A nanobody against a bacterial polyketide synthase

The starting design was a nanobody that rested all three of its binding loops, CDR1 to CDR3, against a polyketide synthase from Pseudomonadota. All structures and all effects of sequence changes described here were computed, not measured.

Target sequence: MSDRTAAGVTEFLCHRVSERTKVPAEQINDSTNLVDIGLESVDAVLICGEIEDTYQIEVEPSLMFEFQTLGEVATAVMASLEAQ

Starting nanobody: ELQLVESGGGLVQAGGSLTVSCAASGDISPFYRLGWSRQAPGKERELVAEIKITGRINYADTVKGRFTISRDNAKNTLYLQMNSLKPEDTAMYYCAAVGQFSPIGRYDHWGQGTQVTVSG

In silico complex, binder last:
Amino acid sequence: MSDRTAAGVTEFLCHRVSERTKVPAEQINDSTNLVDIGLESVDAVLICGEIEDTYQIEVEPSLMFEFQTLGEVATAVMASLEAQ
Amino acid sequence: ELQLVESGGGLVQAGGSLTVSCAASGDISPFYRLGWSRQAPGKERELVAEIKITGRINYADTVKGRFTISRDNAKNTLYLQMNSLKPEDTAMYYCAAVGQFSPIGRYDHWGQGTQVTVSG
Repeated sequence: MSDRTAAGVTEFLCHRVSERTKVPAEQINDSTNLVDIGLESVDAVLICGEIEDTYQIEVEPSLMFEFQTLGEVATAVMASLEAQ
Repeated sequence: ELQLVESGGGLVQAGGSLTVSCAASGDISPFYRLGWSRQAPGKERELVAEIKITGRINYADTVKGRFTISRDNAKNTLYLQMNSLKPEDTAMYYCAAVGQFSPIGRYDHWGQGTQVTVSG
């Protein structure tokens, strides 16, 4: 399903952020600032839930509020995958 | 602060059905998880059913196919419909939630519980 590599996680997050913000996925990358692109807090928490469902891990609902860029979130997800 | 109050518990015969309800004092739609846990005398509390913010529902194996969790966001209420009840289902049933900003992702809002007793 979703690739459990950094590139796979980044691609997953790009598509989820694209869906919530209506910004085309090809304009979203690991340097994208989540607040600047217009991701709202309820959508961020929803994406955390989708991370849990996709990768079968637990993540805190505050995960996407702790970081500024999509790449930083992807790195945190990778750390969680390794630890769990 | 979200307040959770359970109701609908009682005595029921084995094979019977019962619905317990959990009324919330505020909006439950942004909560990361909502669920029901139970604790029988002398046992650890166990998660029975939960519904995630994504809409995904999980059940404990011991209740799968017999229990149904649901929510009504307009009424800020969580339900647990329990069918084909067994004496082993006897427990205090607790409503619980994981807050939108919870730093650990664990249930941190709890009700006081409602007793369900299954005779027979």

Residues are numbered sequentially along each chain, not by an antibody scheme. At the centre of the interface, Tyr32 of CDR1 lay against target Val45, Cys48, Gly49, Glu52 and Pro61, hydrogen bonding to Glu52 and the backbone of Val59. Binder Arg33 formed a salt bridge with target Glu52, and binder Lys52 with target Glu52 and Asp53. The rest of the CDR2 contacts followed the same target helix, while CDR3 reached the target's hydrophobic Val45 and Phe65.

The first variant changed Tyr32 to Lys and Ser102 to Trp, replacing the central ring and a CDR3 serine that grazed target Pro61 and Ser62. It was expected to reduce affinity sharply relative to the start. No reliable binding pose emerged. A flexible lysine probably could not reproduce the tyrosine's broad packing, although the bulky tryptophan may also have interfered.

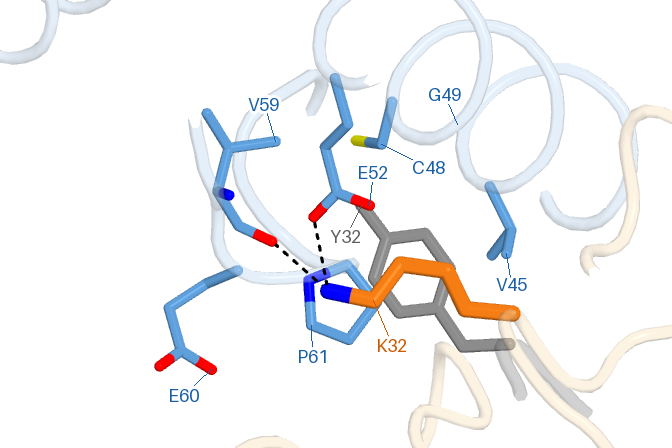
Tyr32 to Lys is shown near target Val45, Glu52 and Pro61, with the old side chain gray, the new one orange and target residues blue. These views use one predicted model apiece and draw its polar contacts as dashes; the text follows the consensus of the predictions, so the two can differ.

The next variant combined Thr54 to Val, Arg56 to Leu and Gly105 to Pro. In CDR2, Thr54 touched target Gly49 and Glu50 and hydrogen bonded to Asp53, against which binder Arg56 also rested; Gly105 in CDR3 skimmed target Glu60 and Pro61. Predicted affinity fell far below the start's, and the nanobody's placement became uncertain. Offering an aspartate hydrocarbon in place of polar partners was a plausible cause.

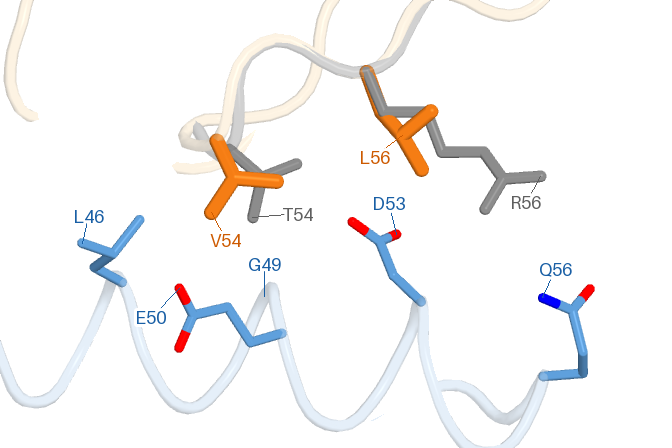
Thr54 to Val and Arg56 to Leu are overlaid on the starting pose beside target Gly49, Glu50 and Asp53.

Lys52 to Ser, Gly99 to Glu and Phe101 to Tyr altered the salt-bridging lysine, a CDR3 glycine just touching target Pro61, and the ring against target Phe65. Together they were expected to hurt badly, and no dependable complex was modelled. Removing a positive charge while adding a negative one probably suited this acidic surface poorly.

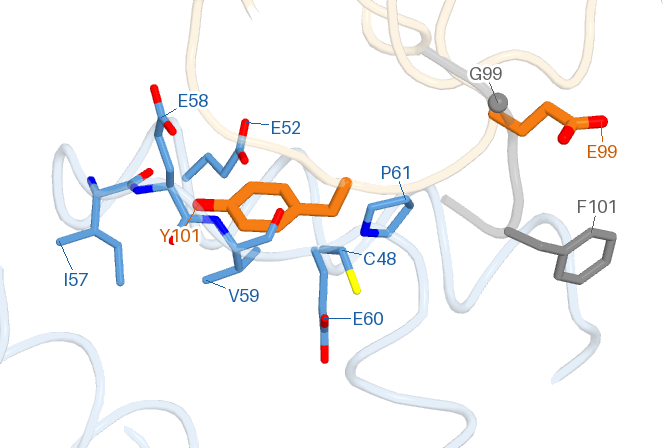
Phe101 to Tyr and Gly99 to Glu are overlaid on the starting pose near target Glu52, Glu60 and Pro61.

Tyr32 to Asn shortened the central residue and came with Gln100 to Ala and Pro103 to Leu in CDR3. Gln100 had leaned on target Val45, while Pro103 brushed target Glu60 and Ser62. A large loss of affinity was expected. The new contacts could not be assigned, but the smaller side chains at binder positions 32 and 100 presumably covered less of the helix.

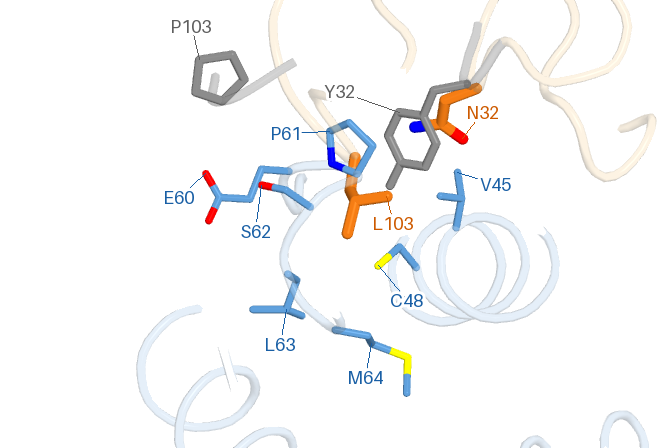
Tyr32 to Asn and Pro103 to Leu appear on the starting pose with target Val45, Cys48, Pro61 and Ser62.

Another variant made Thr54 to Tyr, Pro103 to Arg and Ile104 to Leu. The threonine sat close against the target helix, whereas both CDR3 residues only grazed target Glu60. These substitutions were expected to hurt severely and left the pose unresolved. Tyrosine may have been too large for the space over target Gly49.

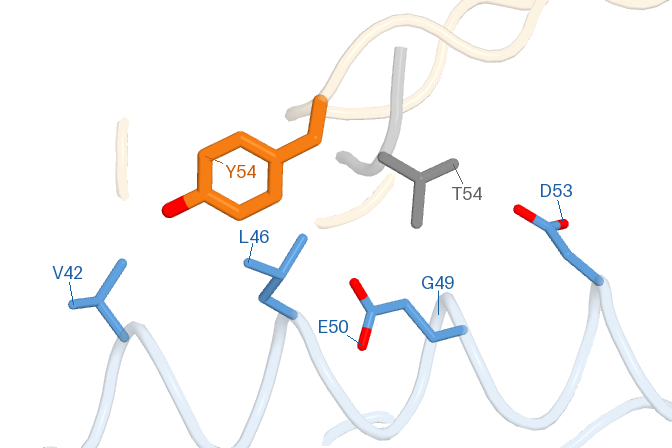
Thr54 to Tyr appears on the starting pose with target Leu46, Gly49, Glu50 and Asp53.

Ile53 to Pro and Phe101 to Trp changed two hydrophobic contacts, the CDR2 isoleucine on target Val45 and Leu46 and the phenylalanine on target Phe65. The pair was expected to reduce affinity greatly, with no trustworthy arrangement of the two proteins. Proline restricts the backbone and could have distorted CDR2, while tryptophan may have crowded its site.

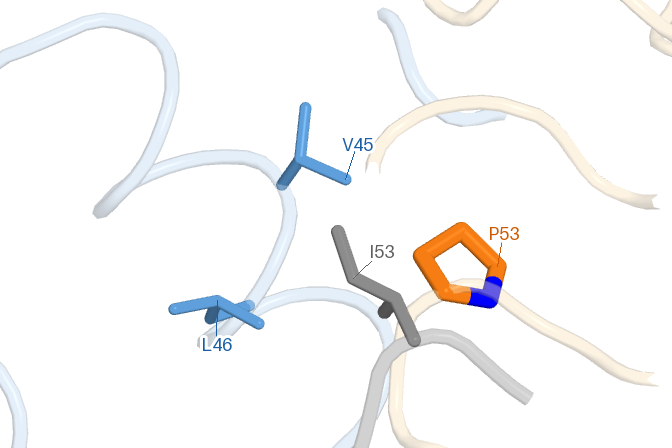
Ile53 to Pro is shown beside target Val45 and Leu46.

Ser102 to Tyr and Pro103 to Tyr put neighbouring rings where CDR3 made only glancing contact with the target loop from Glu60 to Ser62. Affinity was expected to drop steeply, and the nanobody could not be placed with confidence. The slight original contacts did not explain this; crowding or a changed CDR3 shape might have been responsible.

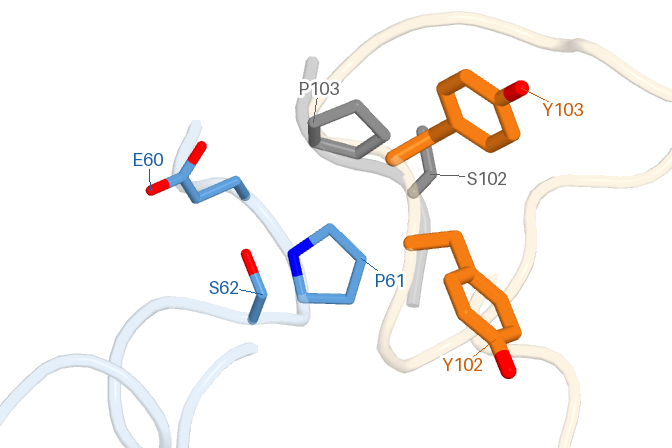
Ser102 to Tyr and Pro103 to Tyr are overlaid on the starting pose near target Glu60, Pro61 and Ser62.

Pro30 to Asn and Gln100 to Lys both concerned target Val45, which the CDR1 proline brushed and the glutamine rested against. This variant was expected to hurt, though less severely than the preceding ones. Its pose was also uncertain. A charged lysine was plausibly a poor neighbour for the target's valine.

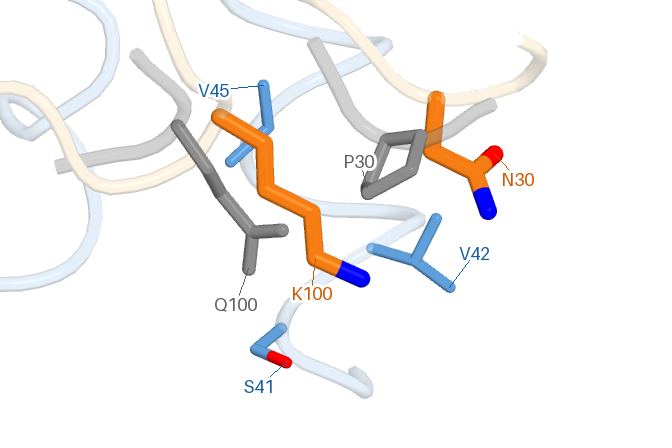
Gln100 to Lys and Pro30 to Asn are shown with target Ser41, Val42 and Val45.

Tyr32 to Val, Lys52 to Tyr and Phe101 to Met replaced the central ring, the charge facing target Glu52 and Asp53, and the partner of target Phe65. The expected result was much weaker binding. No convincing pose remained, and with three direct contacts altered at once, the loss could not be traced to any one.

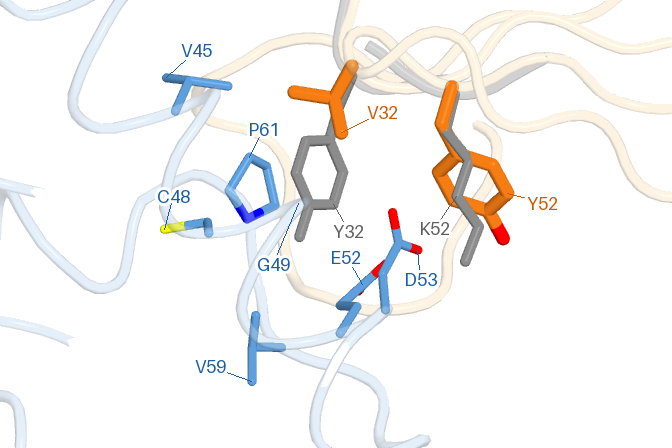
Tyr32 to Val and Lys52 to Tyr appear on the starting pose with target Val45, Glu52, Asp53 and Pro61.

Tyr32 to Val was then combined with Arg33 to Lys and Pro103 to Ser, affecting both CDR1 partners of target Glu52 and the proline near target Ser62. This was expected to hurt greatly, so the start remained the running best. The interface could not be modelled reliably. Lysine kept the positive charge, but valine had neither the tyrosine's reach nor its hydroxyl, a likely part of the cost.

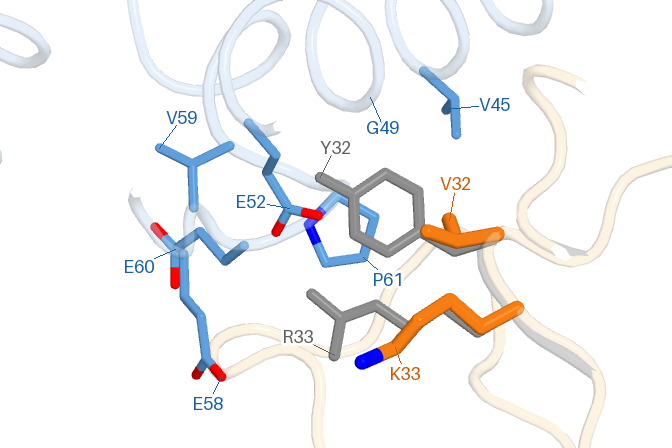
Tyr32 to Val and Arg33 to Lys are overlaid on the starting pose near target Glu52, Glu58 and Val59.

Gln100 to Phe and Ile104 to Arg changed the CDR3 residues that lay on target Val45 and grazed target Glu60, respectively. The pair was expected to enhance affinity greatly and became the running best, with both substitutions carried forward. Phe100 covered target Val42 as well as Val45, while Arg104 still made only slight contact with Glu60. A hydrophobic ring spanning two valines seemed the likelier source of the gain, though added positive charge near an acidic loop could have contributed.

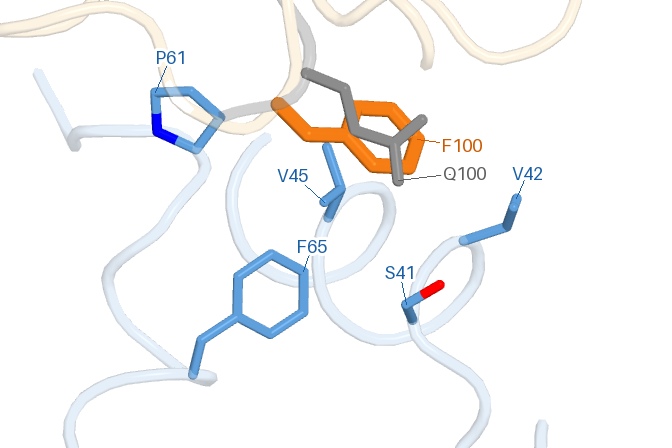
Gln100 to Phe is shown among target Val42, Val45, Pro61 and Phe65.

On this background came Tyr32 to Trp, Ile53 to Phe and Arg56 to Leu. The tyrosine held the centre, the isoleucine covered target Val45 and Leu46, and the arginine now formed a salt bridge with target Asp53. Expected affinity fell far below that of the running best, and no pose was credible. The larger rings may have overfilled snug sites, and leucine could not pair with the aspartate.

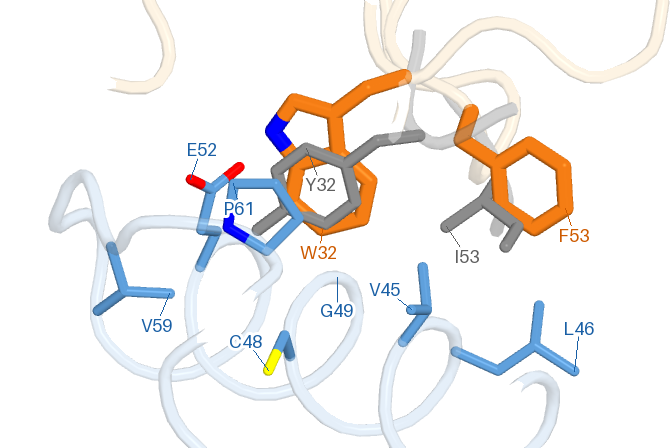
Tyr32 to Trp and Ile53 to Phe are shown against target Val45, Leu46, Gly49 and Glu52.

Arg33 to Ser and Phe100 to Leu shortened a salt-bridge partner of target Glu52 and the side chain across target Val42 and Val45. They were expected to reduce affinity. Ser33 made no lasting contact, Leu100 reached only Val45, and binder Lys52 lost its bridge to target Asp53. Both poorer charge pairing and reduced hydrophobic cover probably mattered.

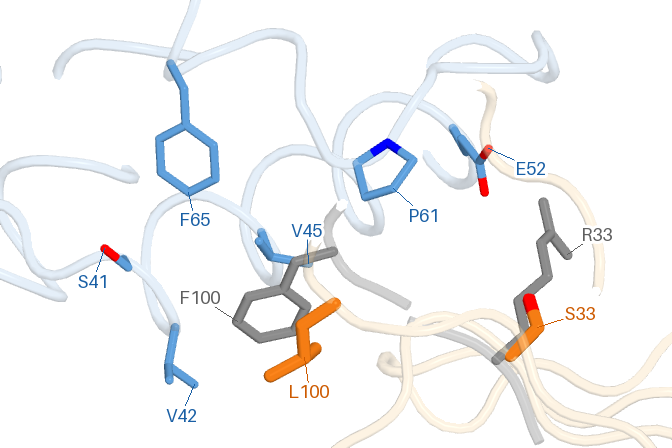
Phe100 to Leu and Arg33 to Ser are shown with target Val42, Val45 and Glu52.

Thr54 to Ile, Phe100 to Leu and Arg104 to Lys replaced the hydroxyl bonded to target Asp53, the ring on the two target valines, and a light contact with target Glu60. The combination was expected to hurt badly. Ile54 touched Asp53 without a hydrogen bond and no longer lay on target Gly49 or Glu50, while Leu100 merely skimmed target Val45 and Pro61. Binder Phe101 gained contact with Val45, but Tyr32 left target Gly49, Lys52 lost target Asp53, and the binder's Glu50 approached the like-charged target Glu58. Such widespread changes suggested that the nanobody had shifted on the helix.

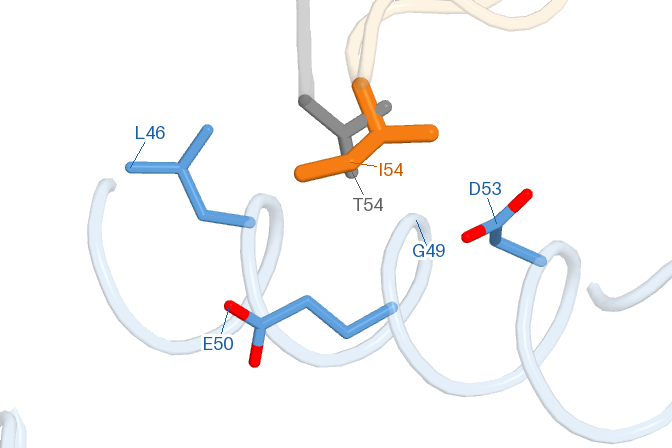
Thr54 to Ile is shown beside target Leu46, Gly49, Glu50 and Asp53.

Pro30 to Asp and Ser102 to Thr altered peripheral residues that brushed target Val42 and Pro61, respectively. A large reduction in affinity was expected, and the pose became indeterminate. Those faint contacts offered little explanation, although another negative charge may have been unfavourable near so acidic a target.

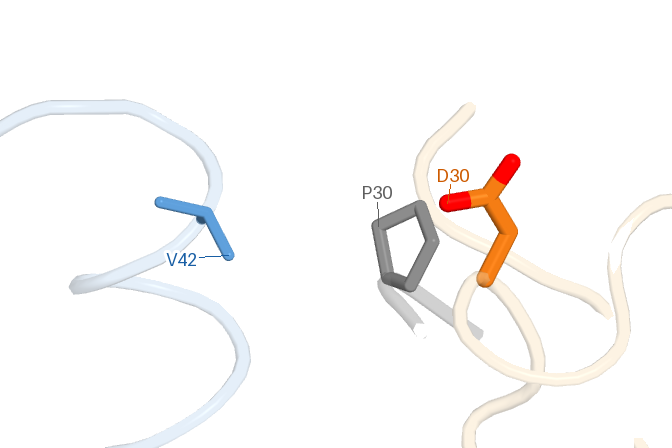
Pro30 to Asp is shown near target Val42.

Pro30 to Asn, Lys52 to Arg and Arg104 to Lys changed the proline beside target Val42, the lysine bridging target Glu52 and Asp53, and the arginine grazing target Glu60. This variant was expected to help, and it became the running best with all three substitutions retained. Binder Arg52 paired with target Glu52 and Glu58, giving up Asp53, and binder Arg33 also gained a bridge to Glu58. Asn30 had no consistent contact, and Lys104 stayed marginal. Arginine's broad guanidinium group plausibly extended the charge network, although its effect was not isolated.

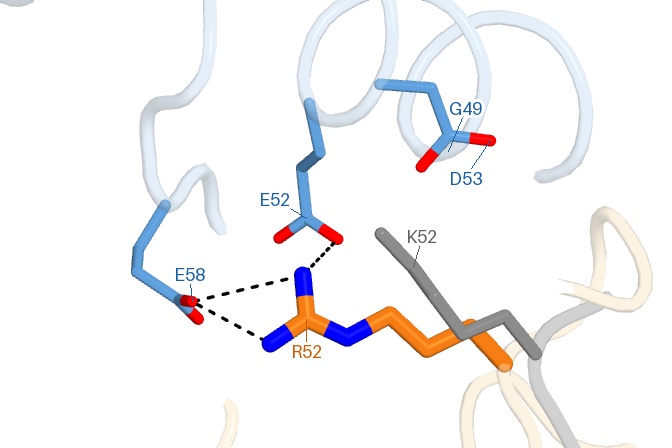
Lys52 to Arg is shown with target Glu52, Asp53 and Glu58.

Arg52 to Lys, Thr54 to Ala and Gly105 to Lys then altered the partner of target Glu52 and Glu58, the threonine bonded to target Asp53, and the glycine beside target Glu60 and Pro61. They were expected to reduce affinity sharply, and no reliable pose was found. Extra positive charge was evidently not enough in itself. Because lysine at position 52 had supported a defined interface earlier, the lost hydroxyl or the new bulk at position 105 probably contributed.

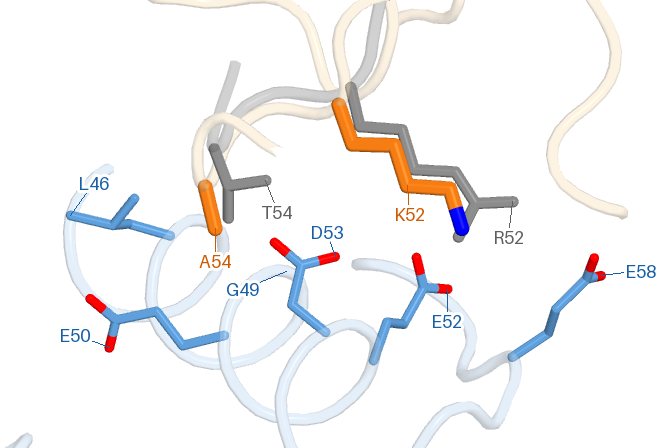
Thr54 to Ala and Arg52 to Lys are shown near target Gly49, Glu52, Asp53 and Glu58.

The best design overall carried Pro30 to Asn, Lys52 to Arg, Gln100 to Phe and Ile104 to Lys relative to the start. Its interface was modelled with confidence, and it was expected to bind far more strongly than the starting nanobody.

Final nanobody: ELQLVESGGGLVQAGGSLTVSCAASGDISNFYRLGWSRQAPGKERELVAEIRITGRINYADTVKGRFTISRDNAKNTLYLQMNSLKPEDTAMYYCAAVGFFSPKGRYDHWGQGTQVTVSG

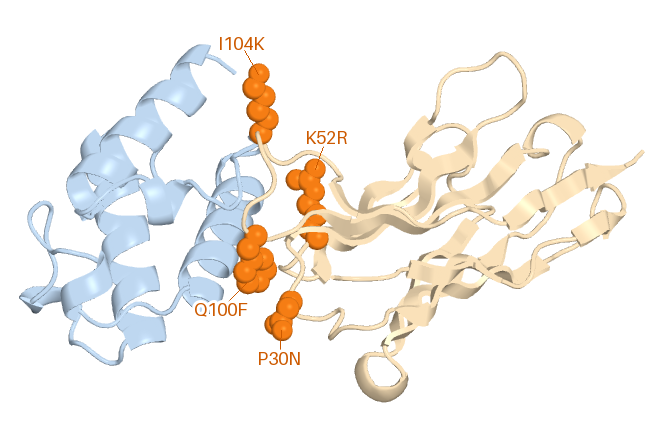
The whole final complex is shown with the target pale blue, the binder pale orange and the side chains that differ from the start as orange spheres.

The predictions favoured a binder with tyrosine at position 32, packing between the target's helix and loop while hydrogen bonding to both. On the hydrophobic side they favoured Phe100 across target Val42 and Val45, Ile53 on target Val45 and Leu46, and Phe101 on target Phe65. On the acidic side they favoured Arg33 and Arg52 facing target Glu52 and Glu58, with the small, hydroxyl-bearing Thr54 and the positive Arg56 meeting target Asp53. Since substitutions always came in groups, each preference remained an inference. The predictions disfavoured variants that replaced Tyr32 or Thr54, removed salt-bridging charges, added acidic residues, or put bulky side chains at binder positions 102, 103 and 105, however lightly those positions touched the target.